# Thiamine phosphate synthase (Bacillales): nanobody design rounds

Target, thiamine phosphate synthase from Bacillales: MGKQLHLISDGNFTKQHLQIIKQIHRDIDFLHIREKKKTAKEIMEIIEALESIEIPLAKVIVNDRADIAVMKQCAGVQLAYHSPSMPLVKKCFSALLTGKSVHSLLEAEQAQQEGADYVLYGHLYPSRSKPGQQPRGLADLREITNVLSVPVYAIGGITPERTKEVMKAGAAGAAVMSGIWKVDNPVQTVEAYREVLDTWEGG

Starting nanobody, numbered sequentially along the chain: EVQLVESGGGLVQTGDSLRLSCAASGSSDIINIMAWFRQAPGKQRELVARVNIFGTTNYADFAKVRFTISRDTAKQTVYLQMSSLRPEDTAVYYCAVHVLARTYWGQGTQVTVSS

Structure prediction before any mutation:
Amino acid sequence: MGKQLHLISDGNFTKQHLQIIKQIHRDIDFLHIREKKKTAKEIMEIIEALESIEIPLAKVIVNDRADIAVMKQCAGVQLAYHSPSMPLVKKCFSALLTGKSVHSLLEAEQAQQEGADYVLYGHLYPSRSKPGQQPRGLADLREITNVLSVPVYAIGGITPERTKEVMKAGAAGAAVMSGIWKVDNPVQTVEAYREVLDTWEGG
Amino acid sequence: EVQLVESGGGLVQTGDSLRLSCAASGSSDIINIMAWFRQAPGKQRELVARVNIFGTTNYADFAKVRFTISRDTAKQTVYLQMSSLRPEDTAVYYCAVHVLARTYWGQGTQVTVSS
């Protein structure tokens, strides 16, 4: 499996997000609908809008709401600490890919033991890191990737320039949010991520 | 509509090996999970093994040591290599695929293990 790029919505999904996604969806592997303040109806409307512009629902992962993922026939669900437990979700929604957001080796190992299909590990680069300091998250990421047999995707402050060191740490890819939504040229930025991920030859 | 073609079942003796295969066709969407289940006479259908789009596998306890699931994504085919077969492995083995949130089932293939 090649190195993957996950794009995560920023909680303020609008028509502008749709226009960007229409241009870039072929360069991303999964789109996560993470809209913490939106109602079930609003989340379903987002998925319907994606469907109307022919985004494959096979690329859509819904944050927290396994029920919506099933009702709209999406690919999977992303679980966090406030979500129903992994064993229950896998029992009740067995057709979904199920990922888990984790913040430590212990959480990552537990998620794998409980049957997670992949994990997202973050935050790798805190937005207010001191200048010149290497993030602790790279060392932790390396430890997690050495122990786990399921894919580990890194999240938090990953720019195209930082993606190579994330892959060196053993990640199966990266997850990005503001690095796509809050830049002047999202299309060009996604292409930069894709270039690094596609040309990665391993260490 | 997704169609599943199972093969590889049959009558074998204790200690033999069998390889089941299941080819999926007719899906325009990515198949996220492929799995094998089995149902012995008078018992409920039970998971044997599953493999997801990332290549991660999960096995039932009885299958962990003796069975291996694999998939060929290019052929949309899932395999179950069964080794050291025992009479208690006698069952109808069903292929299942999950396309998005839907599950499609094969017709099943009989595996019979004689003493």

The structures and the outcomes on this page were all computed, with each verdict on binding read from how a predicted interface scored, and nothing was measured in a laboratory.

## Round 1: asparagine in place of His98, methionine in place of Arg102

Both mutations fell in CDR3 of the starting design. The pair ranked worse, so the starting design remained the best design so far. His98 had rested against the target's Ala95, and Arg102 against its Gln73. The model did not place either new side chain reliably, so their contacts are unknown. Asparagine is smaller than histidine and has no ring, which may have cost contact at Ala95.

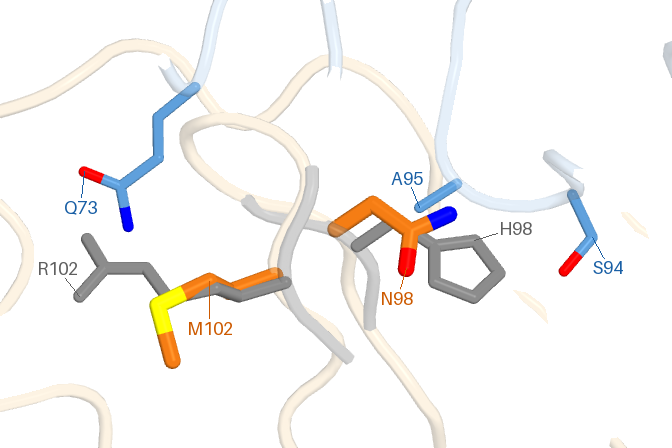
Asparagine in place of His98 and methionine in place of Arg102, near the target's Gln73, Ser94 and Ala95; the old side chains are gray, the new ones orange and the target's residues blue. Dashes in these pictures mark polar contacts in a single prediction; the discussion ignores those that don't recur across predictions.

## Round 2: leucine in place of Ile33, phenylalanine in place of Asn52

This round changed one residue in CDR1 and one in CDR2. The double mutant was a poorer predicted binder and was not kept. Ile33 had only grazed the target's strand and loop from Ser94 to Leu97, while Asn52 had hydrogen-bonded to the target's Asp117. No trustworthy position emerged for either replacement. A likely factor is that phenylalanine's side chain cannot form the hydrogen bond that asparagine made.

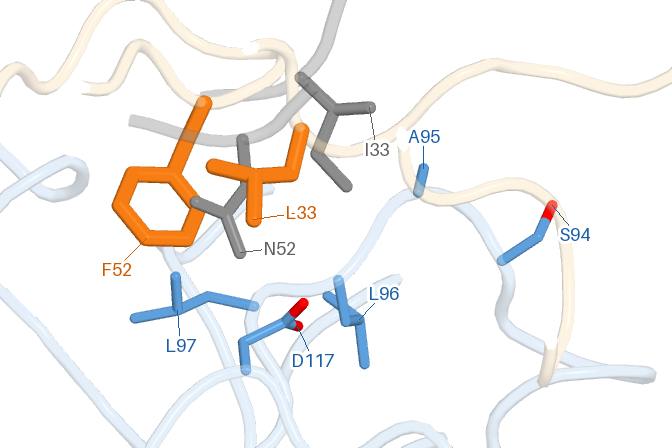
Phenylalanine in place of Asn52 and leucine in place of Ile33, with the target's Ser94, Ala95, Leu96, Leu97 and Asp117.

## Round 3: arginine in place of Phe54, tryptophan in place of Ala101

One mutation was in CDR2, the other in CDR3. Predicted affinity decreased, and the starting design stayed in front. Phe54 had lain among the target's Phe30, Leu97, Asp117, Tyr118 and Pro151, and Ala101 had touched Val70. The new contacts could not be read with confidence. Arginine is charged and lacks an aromatic ring, so it probably suited those largely nonpolar neighbors less well; tryptophan's much greater bulk may also have counted.

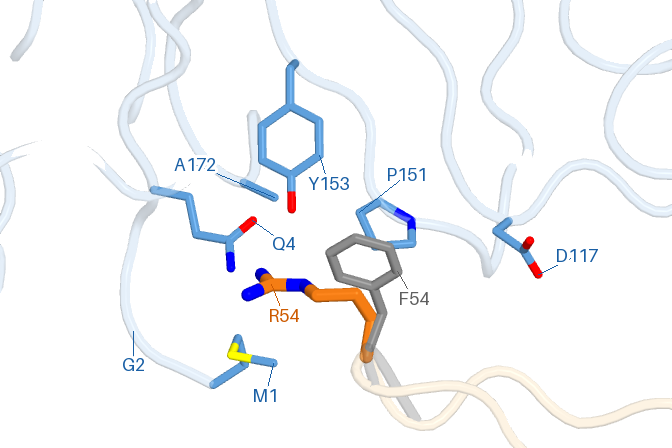
Arginine in place of Phe54, laid onto the earlier design's pose, with the target's Met1, Gly2, Gln4, Asp117, Pro151, Tyr153 and Ala172.

## Round 4: lysine in place of Arg102, lysine in place of Thr103

These neighboring CDR3 residues both became lysine. The variant came out behind in the prediction and was dropped. Arg102 had sat against the target's Gln73, and Thr103 had made only slight contact with Ala95. Where the lysines settled was unclear. Position 102 kept its positive charge, but position 103 gained one beside a nonpolar alanine, which may have been unfavorable.

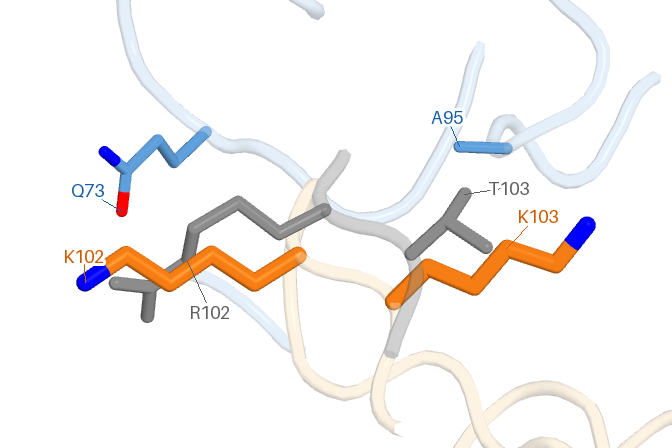
Lysine in place of Arg102 and of Thr103, near the target's Gln73 and Ala95.

## Round 5: leucine in place of Phe54, aspartate in place of Leu100

This pair joined a CDR2 mutation to one in CDR3. Together they were predicted to impair binding, leaving the best design so far unchanged. Phe54 had its broad contact with Phe30, Leu97, Asp117, Tyr118 and Pro151 of the target, and Leu100 lay against Ala58 and Gln73. The replacements could not be placed dependably. Leucine gives up the aromatic ring, and aspartate brings a negative charge next to nonpolar Ala58; either could have contributed.

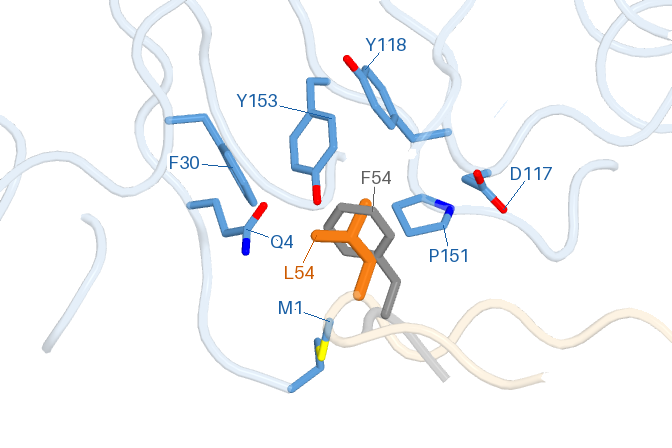
Leucine in place of Phe54, with the target's Met1, Gln4, Phe30, Asp117, Tyr118, Pro151 and Tyr153.

## Round 6: tyrosine in place of Asn32, phenylalanine in place of Leu100

Here a CDR1 residue and a CDR3 residue both became aromatic. The result was a poorer predicted binder, and it was not carried forward. Asn32 had leaned on the target's Leu97, and Leu100 on Ala58 and Gln73. Neither ring had a dependable modelled position. Both new side chains are larger than the old, so crowding is a possible explanation, though not one the contacts can confirm.

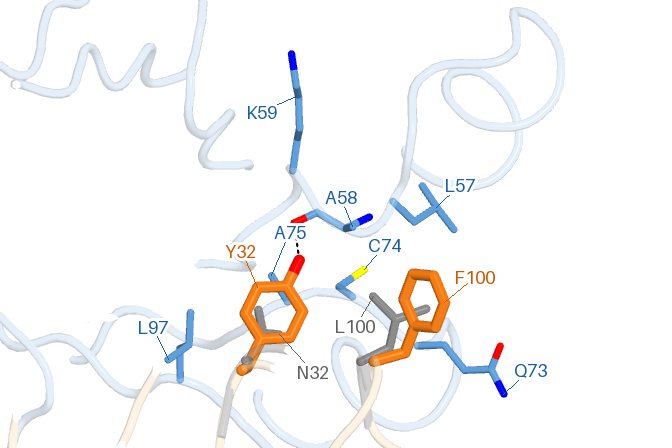
Phenylalanine in place of Leu100 and tyrosine in place of Asn32, with the target's Leu57, Ala58, Lys59, Gln73, Cys74, Ala75 and Leu97.

## Round 7: tyrosine in place of Ile30, isoleucine in place of Leu100

One mutation lay in CDR1 and one in CDR3. The design ranked worse, so the starting design held its place. Ile30 had brushed the target's Ala58, the same residue that Leu100 met along with Gln73. The model was unsure of both new side chains. Isoleucine is as nonpolar as leucine and about the same size, so the contacts do not explain the loss.

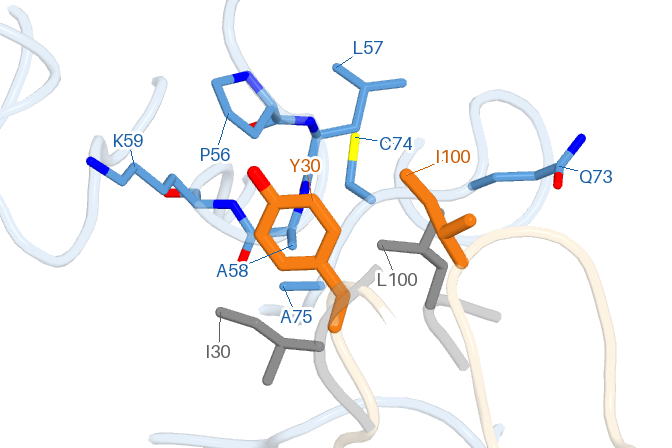
Isoleucine in place of Leu100 and tyrosine in place of Ile30, laid onto the earlier design's pose, with the target's Pro56, Leu57, Ala58, Lys59, Gln73, Cys74 and Ala75.

## Round 8: leucine in place of Phe54, valine in place of Arg102

Leucine at position 54 in CDR2 was paired this time with valine in CDR3. Predicted affinity decreased, and the variant was set aside. Phe54 had contacted the target's Phe30, Leu97, Asp117, Tyr118 and Pro151; Arg102 had contacted Gln73. No new contacts could be assigned. Losing the ring at 54 is one plausible cause, and losing a long, charged side chain beside polar Gln73 is another.

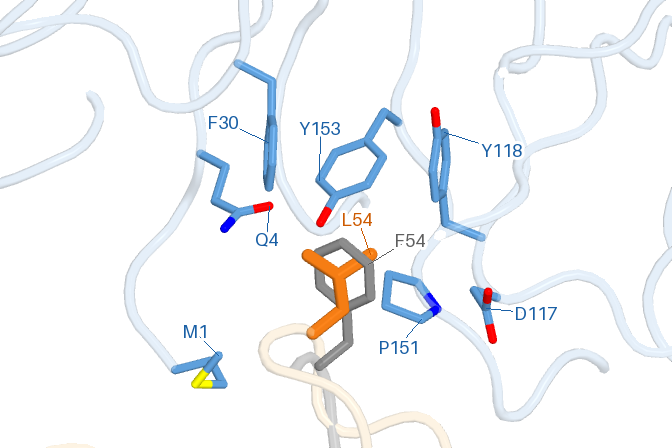
Leucine in place of Phe54, with the target's Met1, Gln4, Phe30, Asp117, Tyr118, Pro151 and Tyr153.

## Round 9: glutamate in place of Asn32, leucine in place of Ile53

The two mutations, in CDR1 and CDR2, both sat over the target's Leu97. They came out behind in the prediction, and the best design so far did not change. Asn32 and Ile53 had each rested on that leucine, but the replacements had no reliable placement. A negative charge at 32 probably sat poorly against a nonpolar side chain. Leucine for isoleucine is a subtle swap whose effect remains unclear.

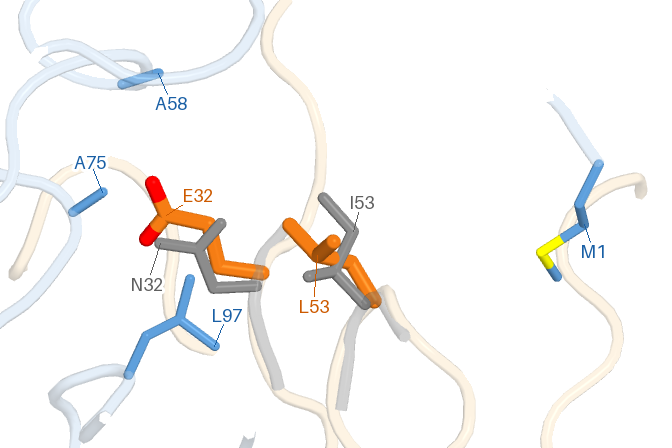
Glutamate in place of Asn32 and leucine in place of Ile53, with the target's Met1, Ala58, Ala75 and Leu97.

## Round 10: histidine in place of Asn52, leucine in place of Phe54

Both mutations were in CDR2. The pair was a poorer predicted binder, so the starting design was retained. Asn52 had hydrogen-bonded to the target's Asp117, and Phe54 had covered Phe30, Leu97, Asp117, Tyr118 and Pro151. Contacts after the change were too uncertain to read. Histidine can still hydrogen-bond, but leucine cannot replace an aromatic ring, which may be part of the reason.

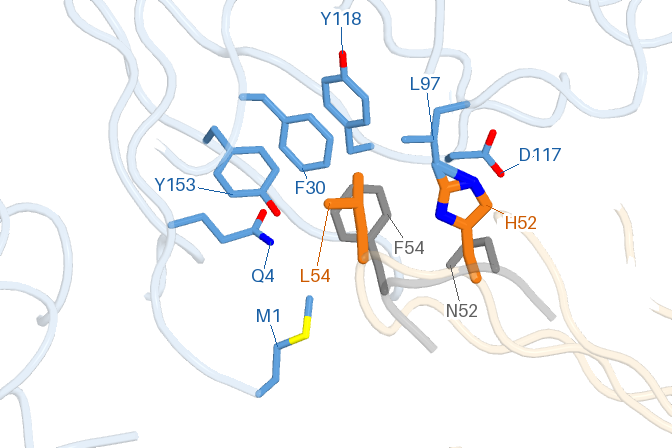
Leucine in place of Phe54 and histidine in place of Asn52, with the target's Met1, Gln4, Phe30, Leu97, Asp117, Tyr118 and Tyr153.

## Round 11: leucine in place of Asn32, serine in place of Thr56

This round altered CDR1 and CDR2. The double mutant was a better predicted binder and became the best design so far. Leu32 kept the contact with the target's Leu97 and added Ala75. Ser56 lost Thr56's firm contact with Val150 and merely skimmed the residues around it. Phe54 shifted too, gaining Met1 and losing Asp117. A nonpolar side chain facing Leu97 and Ala75 is the likelier source of the gain, though the mutations were not tested apart.

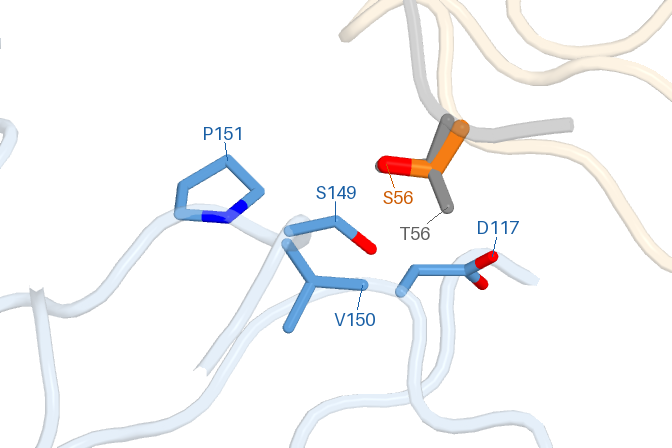
Serine in place of Thr56, with the target's Asp117, Ser149, Val150 and Pro151.

## Round 12: isoleucine in place of Leu32, leucine in place of Asn58

The new Leu32 was changed together with Asn58 in CDR2. Predicted affinity decreased sharply, and both mutations were discarded. Leu32 had contacted the target's Ala75 and Leu97, while Asn58 had lightly touched Lys90, Gly115 and Asp117. Neither replacement was placed with confidence. Removing a polar side chain near charged Lys90 and Asp117 may have hurt; isoleucine's share cannot be separated.

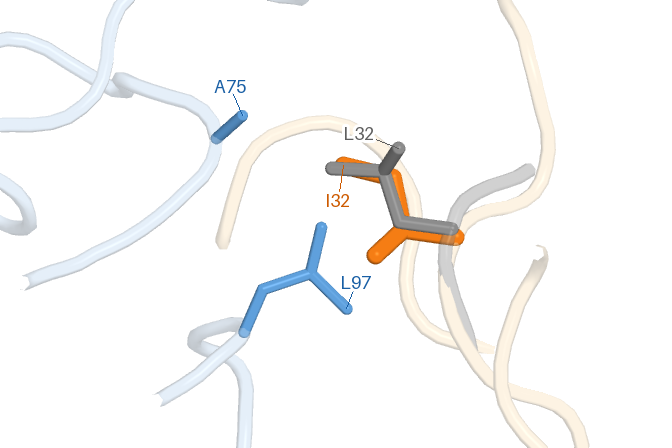
Isoleucine in place of Leu32, with the target's Ala75 and Leu97.

## Round 13: serine in place of Asn52, glutamine in place of Leu100

The mutations were in CDR2 and CDR3. The variant ranked far better and became the best design so far. Gln100 kept Ala58 and Gln73 of the target, added Leu57, and hydrogen-bonded to the backbone of Gln73. Ser52 stayed against Asp117 but lost Asn52's hydrogen bond, while Ser56 gained one to the same aspartate. Phe54 regained Asp117 and added Tyr153. Glutamine's polar end plausibly helped, but the credit belongs to the pair.

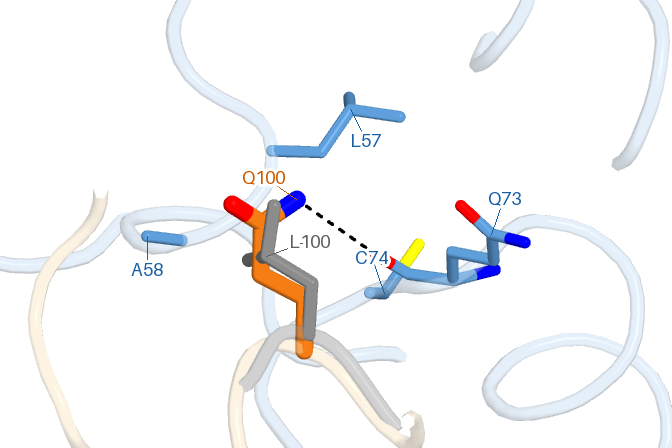
Glutamine in place of Leu100, with the target's Leu57, Ala58, Gln73 and Cys74.

## Round 14: threonine in place of Ser52, glutamate in place of Ala101

One mutation was in CDR2 and one in CDR3. The result was a far poorer predicted binder, and the previous design was kept. Thr52 exchanged the target's Asp117 for Leu97, and Glu101 settled against Gln73. Ile30 gained Lys59 and Phe54 gained Gln4, but Ile53 lost Leu97 and Asn58 lost its hydrogen bond to Lys90. Glutamate's charge found no opposite partner, which may have contributed.

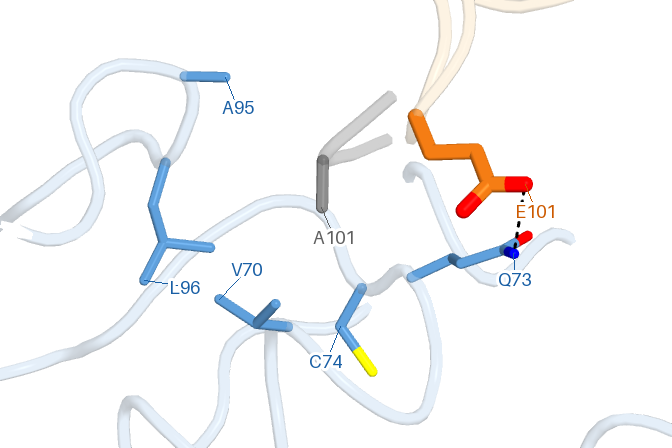
Glutamate in place of Ala101, with the target's Val70, Gln73, Cys74, Ala95 and Leu96.

## Round 15: isoleucine in place of Arg50, proline in place of Ser56

Both mutations were in CDR2. They were predicted to impair binding severely, and neither was kept. Arg50 had formed a salt bridge with the target's Asp117, despite lying near the like-charged Lys90, and Ser56 had hydrogen-bonded to Asp117. The new side chains lacked a reliable pose. Neither isoleucine nor proline has a side chain able to make those polar bonds, a probable reason for the drop.

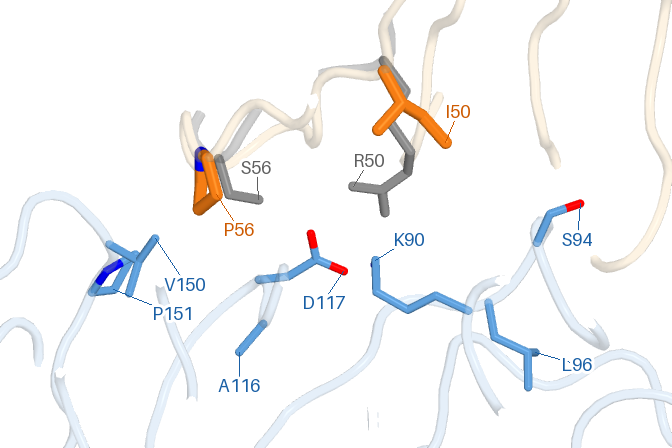
Isoleucine in place of Arg50 and proline in place of Ser56, laid onto the earlier design's pose, with the target's Lys90, Ser94, Leu96, Ala116, Asp117, Val150 and Pro151.

## Round 16: aspartate in place of Ser56, glycine in place of Ala101

This pair covered CDR2 and CDR3. It came out far behind in the prediction, so the best design so far stood. Ser56 had hydrogen-bonded to the target's Asp117, and Ala101 had lightly touched several residues, among them Val70 and Ala95. The modelled positions afterward were not dependable. Aspartate at 56 would place a negative charge near another, so repulsion is a reasonable inference; glycine's effect is unknown.

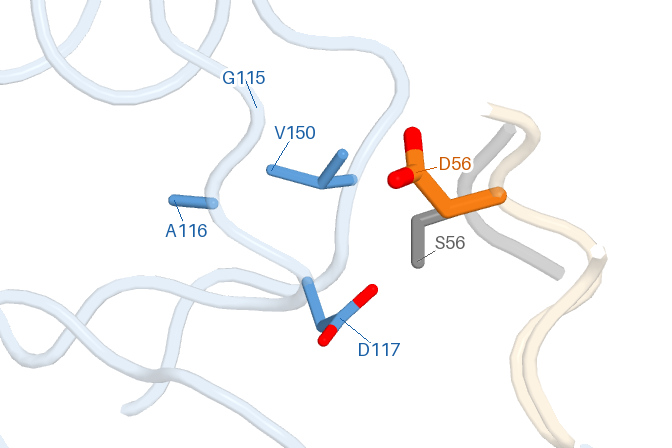
Aspartate in place of Ser56, with the target's Gly115, Ala116, Asp117 and Val150.

## Round 17: threonine in place of Ser56, serine in place of Thr103

The mutations were in CDR2 and CDR3. Predicted affinity increased, and the variant became the best design so far. Thr56 hydrogen-bonded to the backbone of the target's Asp117 and contacted Val150 as well as Asp117. Ser52 now hydrogen-bonded to Asp117, and Arg102 rested on Gln73. Ser103 grazed Ala95 just as Thr103 had. Threonine's extra methyl group probably helped at Val150, though the two mutations were not separated.

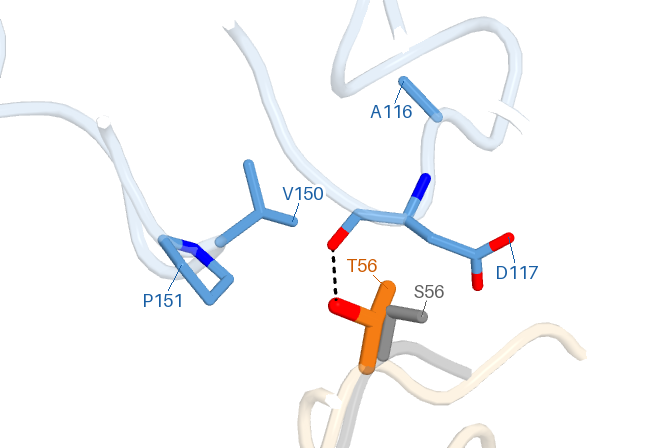
Threonine in place of Ser56, with the target's Ala116, Asp117, Val150 and Pro151.

## The final design

The round 17 variant was the best overall, and a far better predicted binder than the start. It carried leucine at 32, serine at 52, glutamine at 100 and serine at 103, with threonine back at 56. Confidence in its modelled interface was only moderate.

Final nanobody: EVQLVESGGGLVQTGDSLRLSCAASGSSDIILIMAWFRQAPGKQRELVARVSIFGTTNYADFAKVRFTISRDTAKQTVYLQMSSLRPEDTAVYYCAVHVQARSYWGQGTQVTVSS

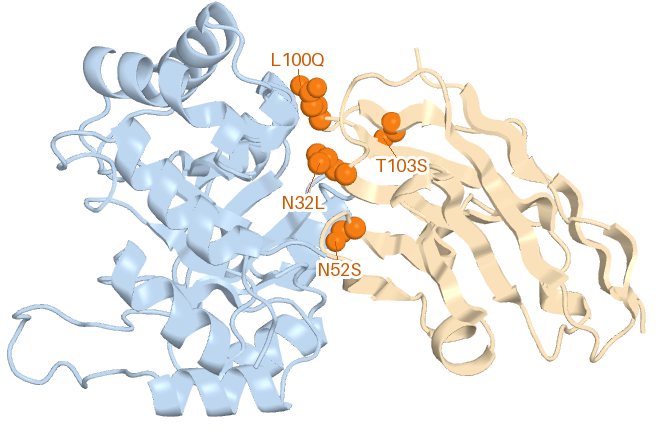
The whole final complex, with the target pale blue, the binder pale orange and the side chains that differ from the start shown as orange spheres.

## What this target wants from a binder

The predictions favor a nonpolar contact over the target's Leu97, combined with polar contacts to Asp117. Leucine at binder position 32 suits the first, reaching Ala75 too; tyrosine and glutamate there appeared only in losing pairs, as did isoleucine. Position 53 is best left as isoleucine, and position 54 as phenylalanine: its ring meets a wide, mostly nonpolar and aromatic patch, and every variant with leucine or arginine there ranked worse.

Around Asp117, the predictions favor arginine at 50 for its opposite charge and a small hydroxyl side chain at 56, with threonine also reaching Val150. Aspartate and proline at 56 are best avoided. Serine at 52 was in the final design, whereas phenylalanine, histidine and threonine there came with losses. Asn58 is worth keeping near Lys90.

In CDR3, glutamine at 100 combines contact with Leu57 and Ala58 and a hydrogen bond to the backbone of Gln73. Aspartate, phenylalanine and isoleucine there did not rank well. The predictions also favor keeping His98, Ala101 and Arg102, while serine is tolerated at 103. Since every mutation was tested in a pair, these single-position lessons remain provisional.